Edits to a minibinder against the N-terminal part of a MaoC-like dehydratase domain-containing protein

The surface covered by the binder consisted of an exposed β-strand and the helices and loops beside it. The target was the N-terminal part of a MaoC-like dehydratase domain-containing protein from Methylocystaceae, and the binder had 72 residues. All structures and outcomes below were computed, and none was confirmed by experiment.

Target sequence: MLTEPAGGELRLGPFRVVADEERVARYRRETGFAETLEKIVPAAFPAVWMMTPGISAAIRAALDGENALPVHESQNFRYFAPLRVGESYDLTVSLRREASPPRLAVNASVTTPGGEARLHVETLLRIVPRPLGLEGAP

Starting binder: HVIRFRLGGFRLEIEISPGSVRLILEALDDDSFRLVVTVENPPEESITESVRQAIRLIKRFAKFYFRELFDD

The predicted pose of the binder on its target:
Amino acid sequence: MLTEPAGGELRLGPFRVVADEERVARYRRETGFAETLEKIVPAAFPAVWMMTPGISAAIRAALDGENALPVHESQNFRYFAPLRVGESYDLTVSLRREASPPRLAVNASVTTPGGEARLHVETLLRIVPRPLGLEGAP
Amino acid sequence: HVIRFRLGGFRLEIEISPGSVRLILEALDDDSFRLVVTVENPPEESITESVRQAIRLIKRFAKFYFRELFDD
């Protein structure tokens, strides 16, 4: 049984995140293309920040006891200005449960320490039943 | 521009507009599977790089989706 109703908004952060040079360089080796001209963070790299322990824990807690999995349905990156390698940013996240269909809506805002908006990331996770025949009766 | 590819049991659409790149992955045999990645105002000026970034996420998410649905 999935949790109903879709609830209020849980706000997390700010988390201090860094576009770590080593991690970005590793990411770029797969694409290689953008690193040569500007120290600009690749467009999809910020997705790794969604694995921040505080955010991951909140997502797991939202599904606790439900025998269900969060599955990516969409991810939208909306840039107001580029992110730069080696620089720190503040990540503020809101998590909202939706009911029909069951989803977790994860909205992240990335700002400079001075408060300038750089990026919004919207992630929709569809909540699906875990397809296991071995996990106990109802 | 919209470009469509068939990739085995999937269809990939690439929608390119001014200031936006959207990739949509759909399973041909599963009407409920649809995965969308969008980048608005990409910091790279190259459409090719924005598409490459989005494809990486789609591949990662699609693999996770199938693995999680069928693993114990």

At the start, the binder's fourth strand paired with the target's strand through backbone hydrogen bonds from binder V36, T38 and E40 to target E73, Q75, F77 and Y79. The following binder loop lay against target I40, A43, Y79 and P82, and the binder's helix reached target Y27, F33, V71 and F77. Each candidate was made from the running best and compared with it. All edits refer to binder positions.

Candidate 1. V37M/R56M changed strand residue V37, which grazed target Q75, and helix residue R56, which grazed target E30. The pair was predicted to be a setback. M37 reached target F77 and M56 met target T31, but the binder shifted, suggesting that the added nonpolar contacts came at a cost in overall fit.

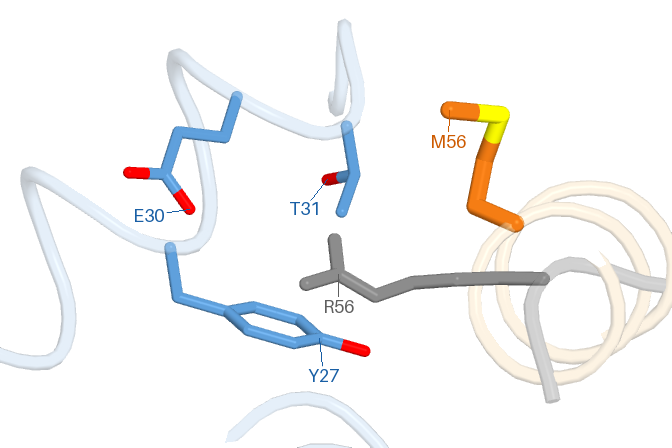
R56M beside target Y27, E30 and T31, with the old side chain gray, the new one orange and target residues blue. The close-ups each come from a single predicted structure, whose polar contacts are dashed; the description keeps to bonds found in a majority of the models.

Candidate 2. P43S/Q53E replaced a loop proline resting on target I40, A43, Y79 and P82, and a helix glutamine hydrogen-bonded to target Y27. With these edits, binding was expected to be poorer. The binder adopted a different pose, with E53 bonding to the backbone of target A43 and A44, while S43 kept no steady contact. Losing the proline's rigidity and nonpolar surface may have been responsible.

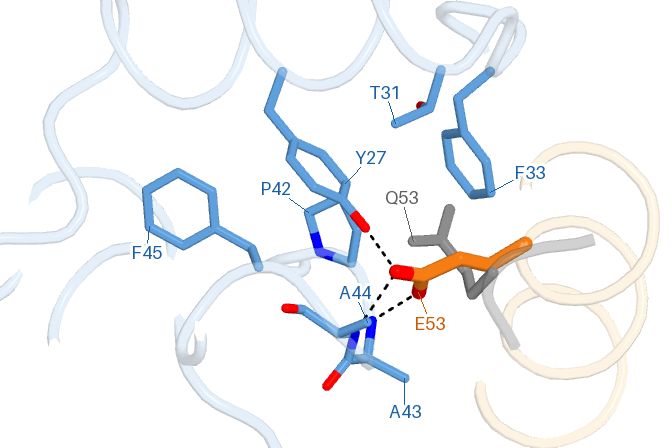
Q53E with target Y27, T31, F33 and P42 to F45.

Candidate 3. L35H/V36Y/P43I altered strand residue L35, which lay against target H72 and E73, its neighbor V36, backbone-paired with target E73 and Q75, and the same loop proline. In this binder, the edits severely impaired predicted binding. The complex could not be modelled reliably, so no new contacts were available to explain the result.

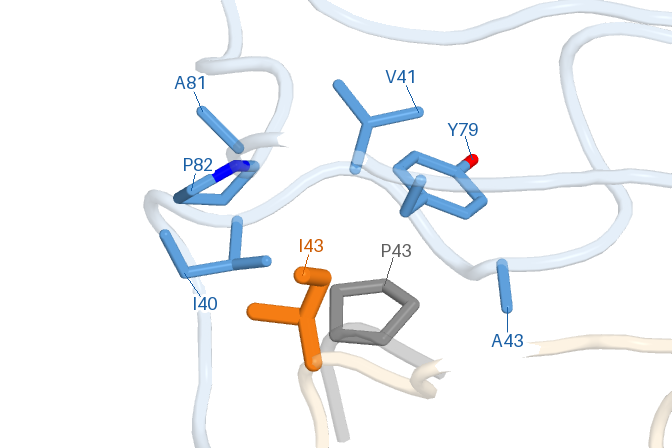
P43I with target I40, V41, A43, Y79, A81 and P82.

Candidate 4. E40Q/E49N/L57F changed strand residue E40, salt-bridged to target R78, and helix residues E49 and L57, which touched target F33 and F77, respectively. The set was a predicted setback. In a shifted pose, Q40 hydrogen-bonded to target R78 and N49 to target T36, but F57 found no steady partner. The rigid ring may have fitted poorly where leucine had sat, although its effect was not isolated.

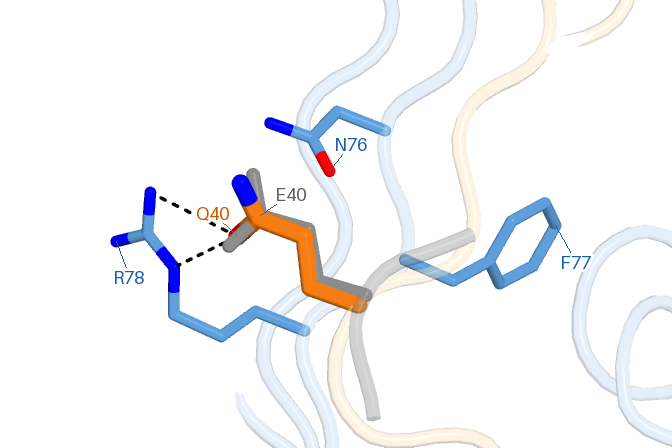
E40Q with target N76, F77 and R78.

Candidate 5. R52I/Q53K replaced helix residues R52, in marginal contact with target T31 and F33, and Q53, bonded to target Y27. Binding was computed to be poorer. No reliable placement of the binder emerged, so any reason was tentative; lysine, unlike glutamine, has no side-chain oxygen to accept a hydrogen bond.

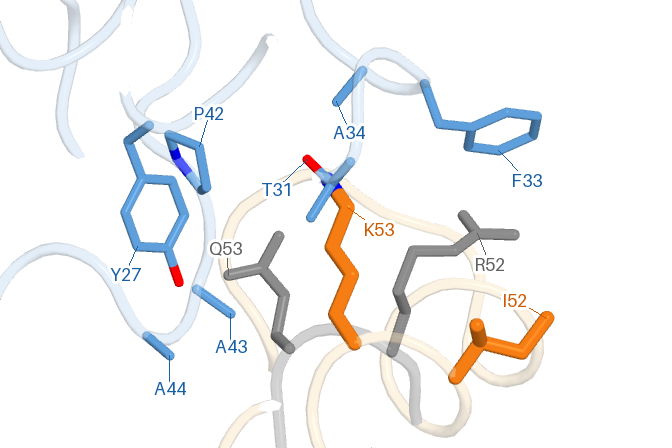
Q53K/R52I, laid onto the earlier design's pose, with target Y27, T31, F33, A34 and P42 to A44.

Candidate 6. T38S/E68Y changed strand residue T38, which leaned on target N76, and E68, near the helix end and without steady target contact. The edits improved predicted binding, and this candidate became the running best. S38 kept the backbone pairing and added a hydrogen bond to target N76. Y68 lay against target L69, V128, R130 and P131 and bonded to the backbone of target P129. The ring plausibly enlarged the buried surface, although either edit could have contributed.

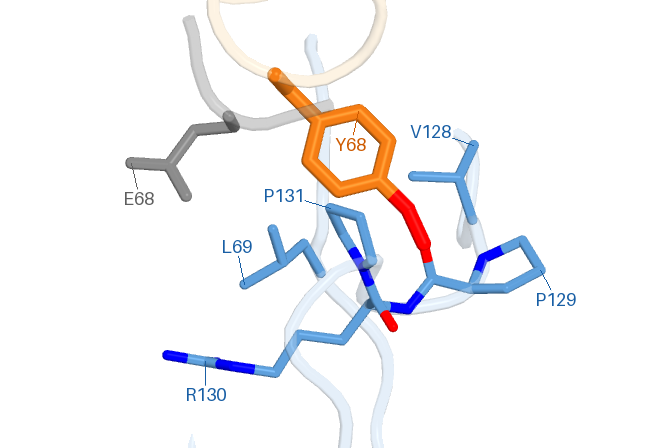
E68Y with target L69 and V128 to P131.

Candidate 7. V37Y/N41Q/E45F altered V37, which grazed target Q75, loop residue N41, bonded to the backbone of target Y79, and helix residue E45, which grazed target L37. The combination was predicted to be a major setback. Y37 met target A44, Q75 and F77, but Q41 lost the hydrogen bond and F45 had no steady contact. The binder shifted and its P43 and E44 left target A43, perhaps displaced by the bulky tyrosine.

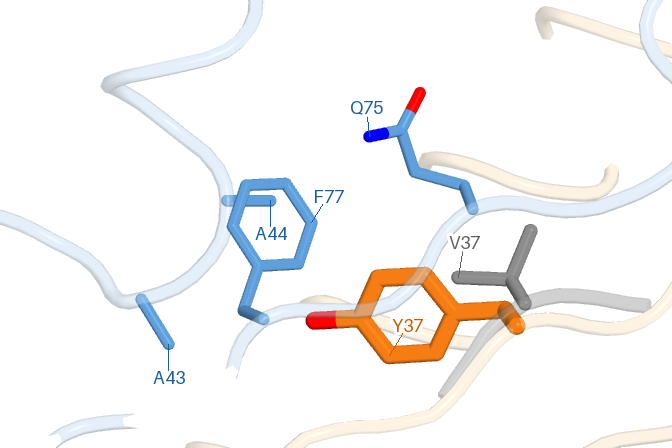
V37Y with target A43, A44, Q75 and F77.

Candidate 8. E26T/Q53E/L57M changed E26, away from the interface on the third strand, along with Q53 and L57. In the running best, Q53 bonded to the backbone of target A43 and A44, and L57 touched target A44, A47 and F77. Binding was expected to be better, and all three edits were carried forward. E53 bonded to target Y27 and the backbone of target A43, A44 and F45. M57 lay on target Q75 and F77, binder E49 gained a salt bridge to target R28, and T26 made no steady contact. The carboxylate probably suited the backbone NH groups at the start of a target helix. Q53E had also appeared in candidate 2, where P43S or the different background may have masked a benefit.

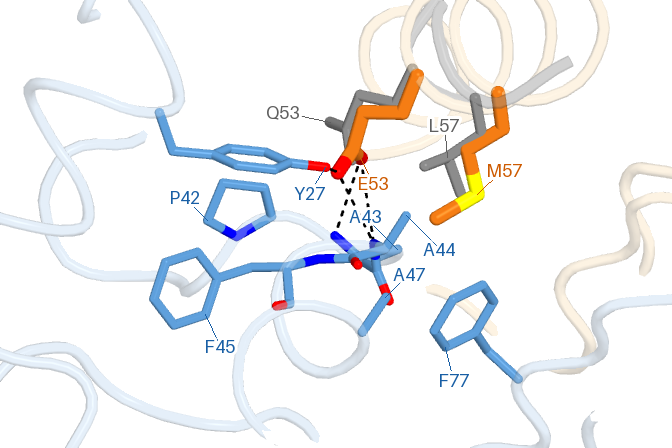
Q53E/L57M with target Y27, P42 to F45, A47 and F77.

Candidate 9. E53Q/I55K replaced the glutamate bonded to target Y27 and A43 to F45, and a helix isoleucine with no steady target contact. When introduced, the pair greatly impaired modelled binding. Q53 touched target F33 and A44 without hydrogen bonds, the pose shifted, and binder E49 lost its salt bridge. This suggested a need for the carboxylate, although K55, still without target contact, might have disturbed the binder's own fold.

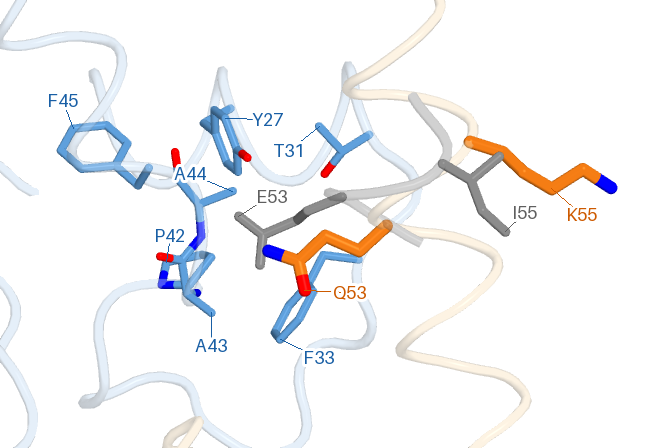
E53Q/I55K with target Y27, T31, F33 and P42 to F45.

Candidate 10. V39M/E40M changed strand residues V39, against target A43, F77 and Y79, and E40, salt-bridged to target R78. The pair was predicted to be a wash, and the running best was retained. M39 touched target A43, A44 and F77, while M40 kept the backbone pairing and lay along target R78. The salt bridge therefore appeared dispensable, unless M39 compensated for its loss.

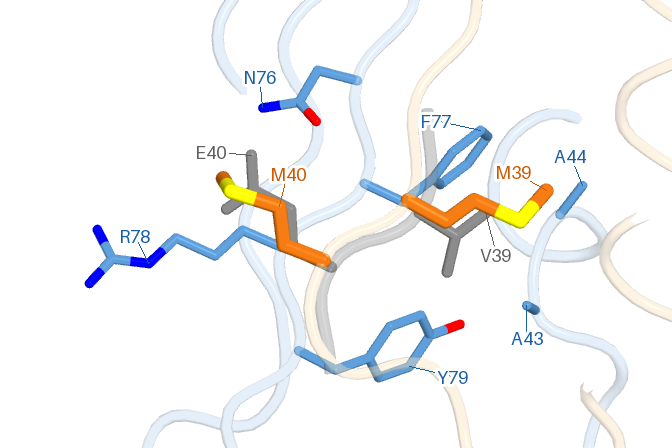
V39M/E40M with target A43, A44 and N76 to Y79.

Candidate 11. R34V/E53K altered strand residue R34, which brushed target E73, and the hydrogen-bonded E53. Binding was computed to be far poorer. V34 remained peripheral, K53 touched only target F33, and the shifted binder lost the salt bridge to target R28. A positive charge was probably ill suited to the backbone NH groups that had held the glutamate.

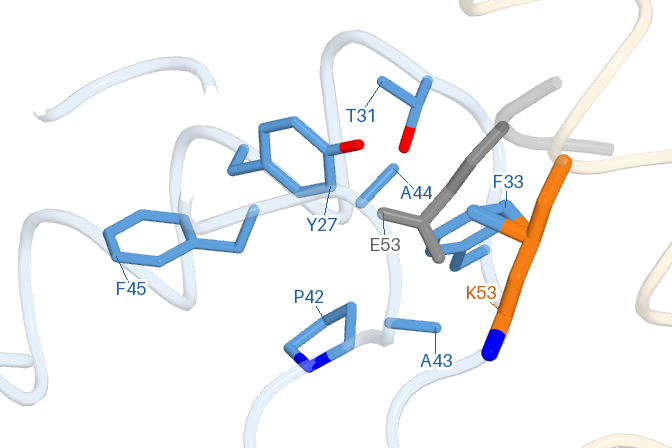
E53K with target Y27, T31, F33 and P42 to F45.

Candidate 12. S46F/L69F changed two binder helix residues: S46, which skimmed target L37 and I40, and L69, which had no steady contact. The edits sharply impaired predicted binding. F46 met target F33 and A43, and F69 met target P70. However, binder E49 lost its salt bridge and E53 its bond to target F45, suggesting that the added bulk pushed the helix out of position.

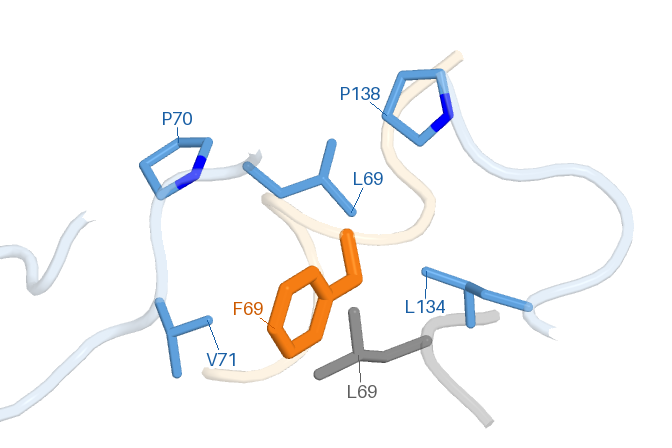
L69F, with the old binder laid onto the new pose, beside target L69, P70, V71, L134 and P138.

Candidate 13. N41A/Y65W replaced the asparagine bonded to the backbone of target Y79 and a helix tyrosine resting on target V71. The pair was a large predicted setback. A41 made no steady contact, W65 touched target H72 instead, and binder E53 lost its bond to target F45. Together with candidate 7, this hinted that asparagine had the right reach and polarity at position 41, though neither candidate changed it alone.

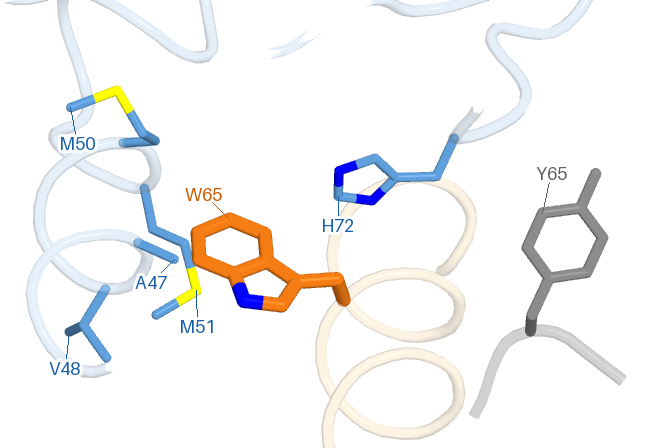
Y65W, with the old binder laid onto the new pose, beside target A47, V48, M50, M51 and H72.

Candidate 14. E40D/E49L changed the glutamates salt-bridged to target R78 and R28, respectively. With both edits made, binding was expected to be much poorer. D40 kept the strand pairing and bonded to target N76, but both salt bridges disappeared, L49 had no steady contact, and binder E53 left target Y27 as the pose shifted. Because candidate 10 had tolerated losing the bridge to target R78, E49L was the likelier cause.

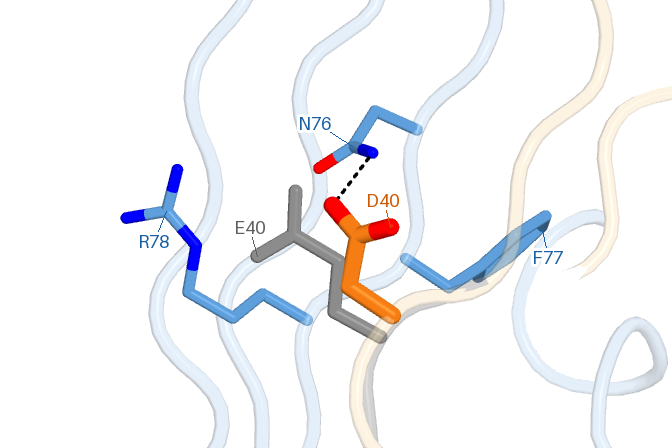
E40D with target N76, F77 and R78.

Candidate 15. R34K/E53L/R56L altered R34, at the fringe of target E73, E53 with its hydrogen-bond network, and R56, against target T31. The set strongly impaired modelled binding. K34 stayed peripheral and L56 still touched target T31, but L53 contacted only target A44 in a shifted pose. Leucine could accept no side-chain hydrogen bonds, which probably left the target's backbone NH groups without a partner.

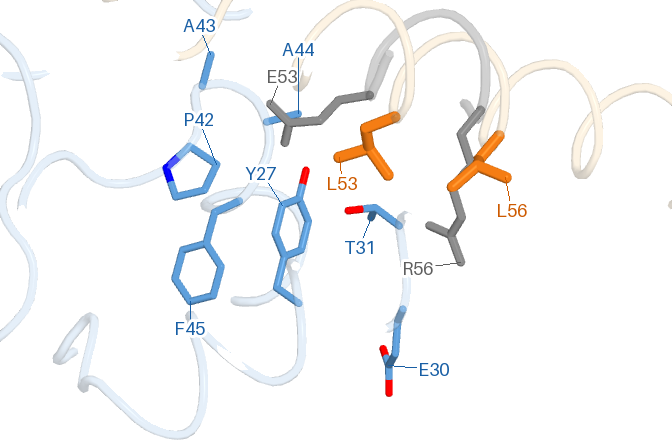
E53L/R56L with target Y27, E30, T31 and P42 to F45.

Candidate 16. P42I/R52E changed the binder's loop residue P42, which had no steady contact, and helix residue R52, which lay on target F33. The pair was predicted to be an improvement and was carried forward. I42 settled against target A43 and Y79, contacts that binder V39 gave up, while E52 only grazed target F33. Isoleucine plausibly covered this nonpolar patch well, but the two edits were not separated.

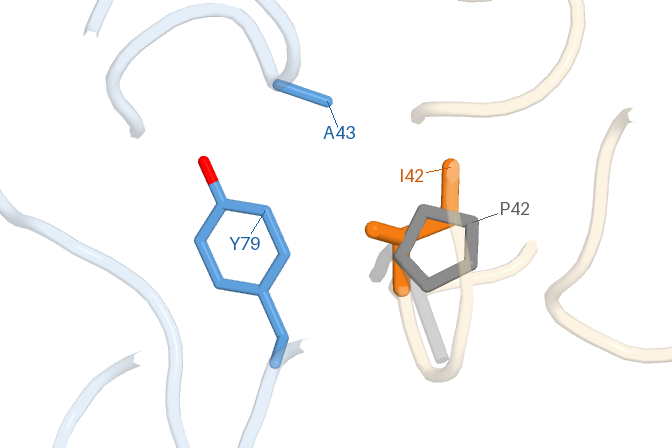
P42I with target A43 and Y79.

Candidate 17. E49I/E53V/M57F replaced three helix residues: E49, paired with target R28, E53, bonded to target Y27, A43 and A44, and M57, against target Q75 and F77. Binding was predicted to be far poorer. The binder could not be placed with confidence, possibly because both acidic anchors were gone.

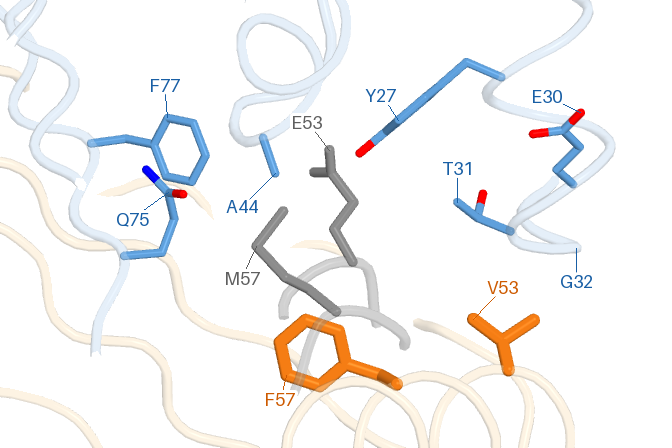
E53V/M57F, laid onto the earlier design's pose, with target Y27, E30, T31, G32, A44, Q75 and F77.

The best design overall was candidate 16, carrying E26T/T38S/P42I/R52E/Q53E/L57M/E68Y. Its interface was modelled with confidence, and its predicted binding was far better than that of the starting binder.

Final binder: HVIRFRLGGFRLEIEISPGSVRLILTALDDDSFRLVVSVENIPEESITESVEEAIRMIKRFAKFYFRYLFDD

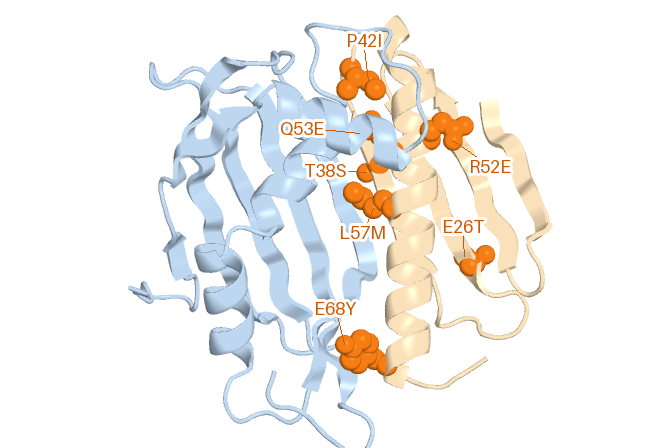
The final complex, with the target pale blue, the binder pale orange and side chains differing from the start as orange spheres.

The predictions favored a binder strand paired through positions 36, 38 and 40 with target E73 to Y79, together with two acidic residues on the helix. Binder E53 accepted hydrogen bonds from target Y27 and the backbone of target A43 and A44, and binder E49 paired with target R28. The charge at position 40 seemed to matter less. Also favored were serine at 38 beside target N76, asparagine at 41 for the backbone of target Y79, isoleucine at 42 over target A43 and Y79, and flexible methionine at 57 against target F77. Binder F61, F64, Y65 and Y68 provided aromatic cover for target L69, V71, H72 and Q75.

The predictions disfavored candidates that removed the acid at 49 or 53, replaced N41 or P43, or placed aromatic rings at 37, 46 or 57. Because edits always came in groups, these position-level preferences remained inferences. Added bulk was generally best avoided where it displaced the helix from its polar anchors.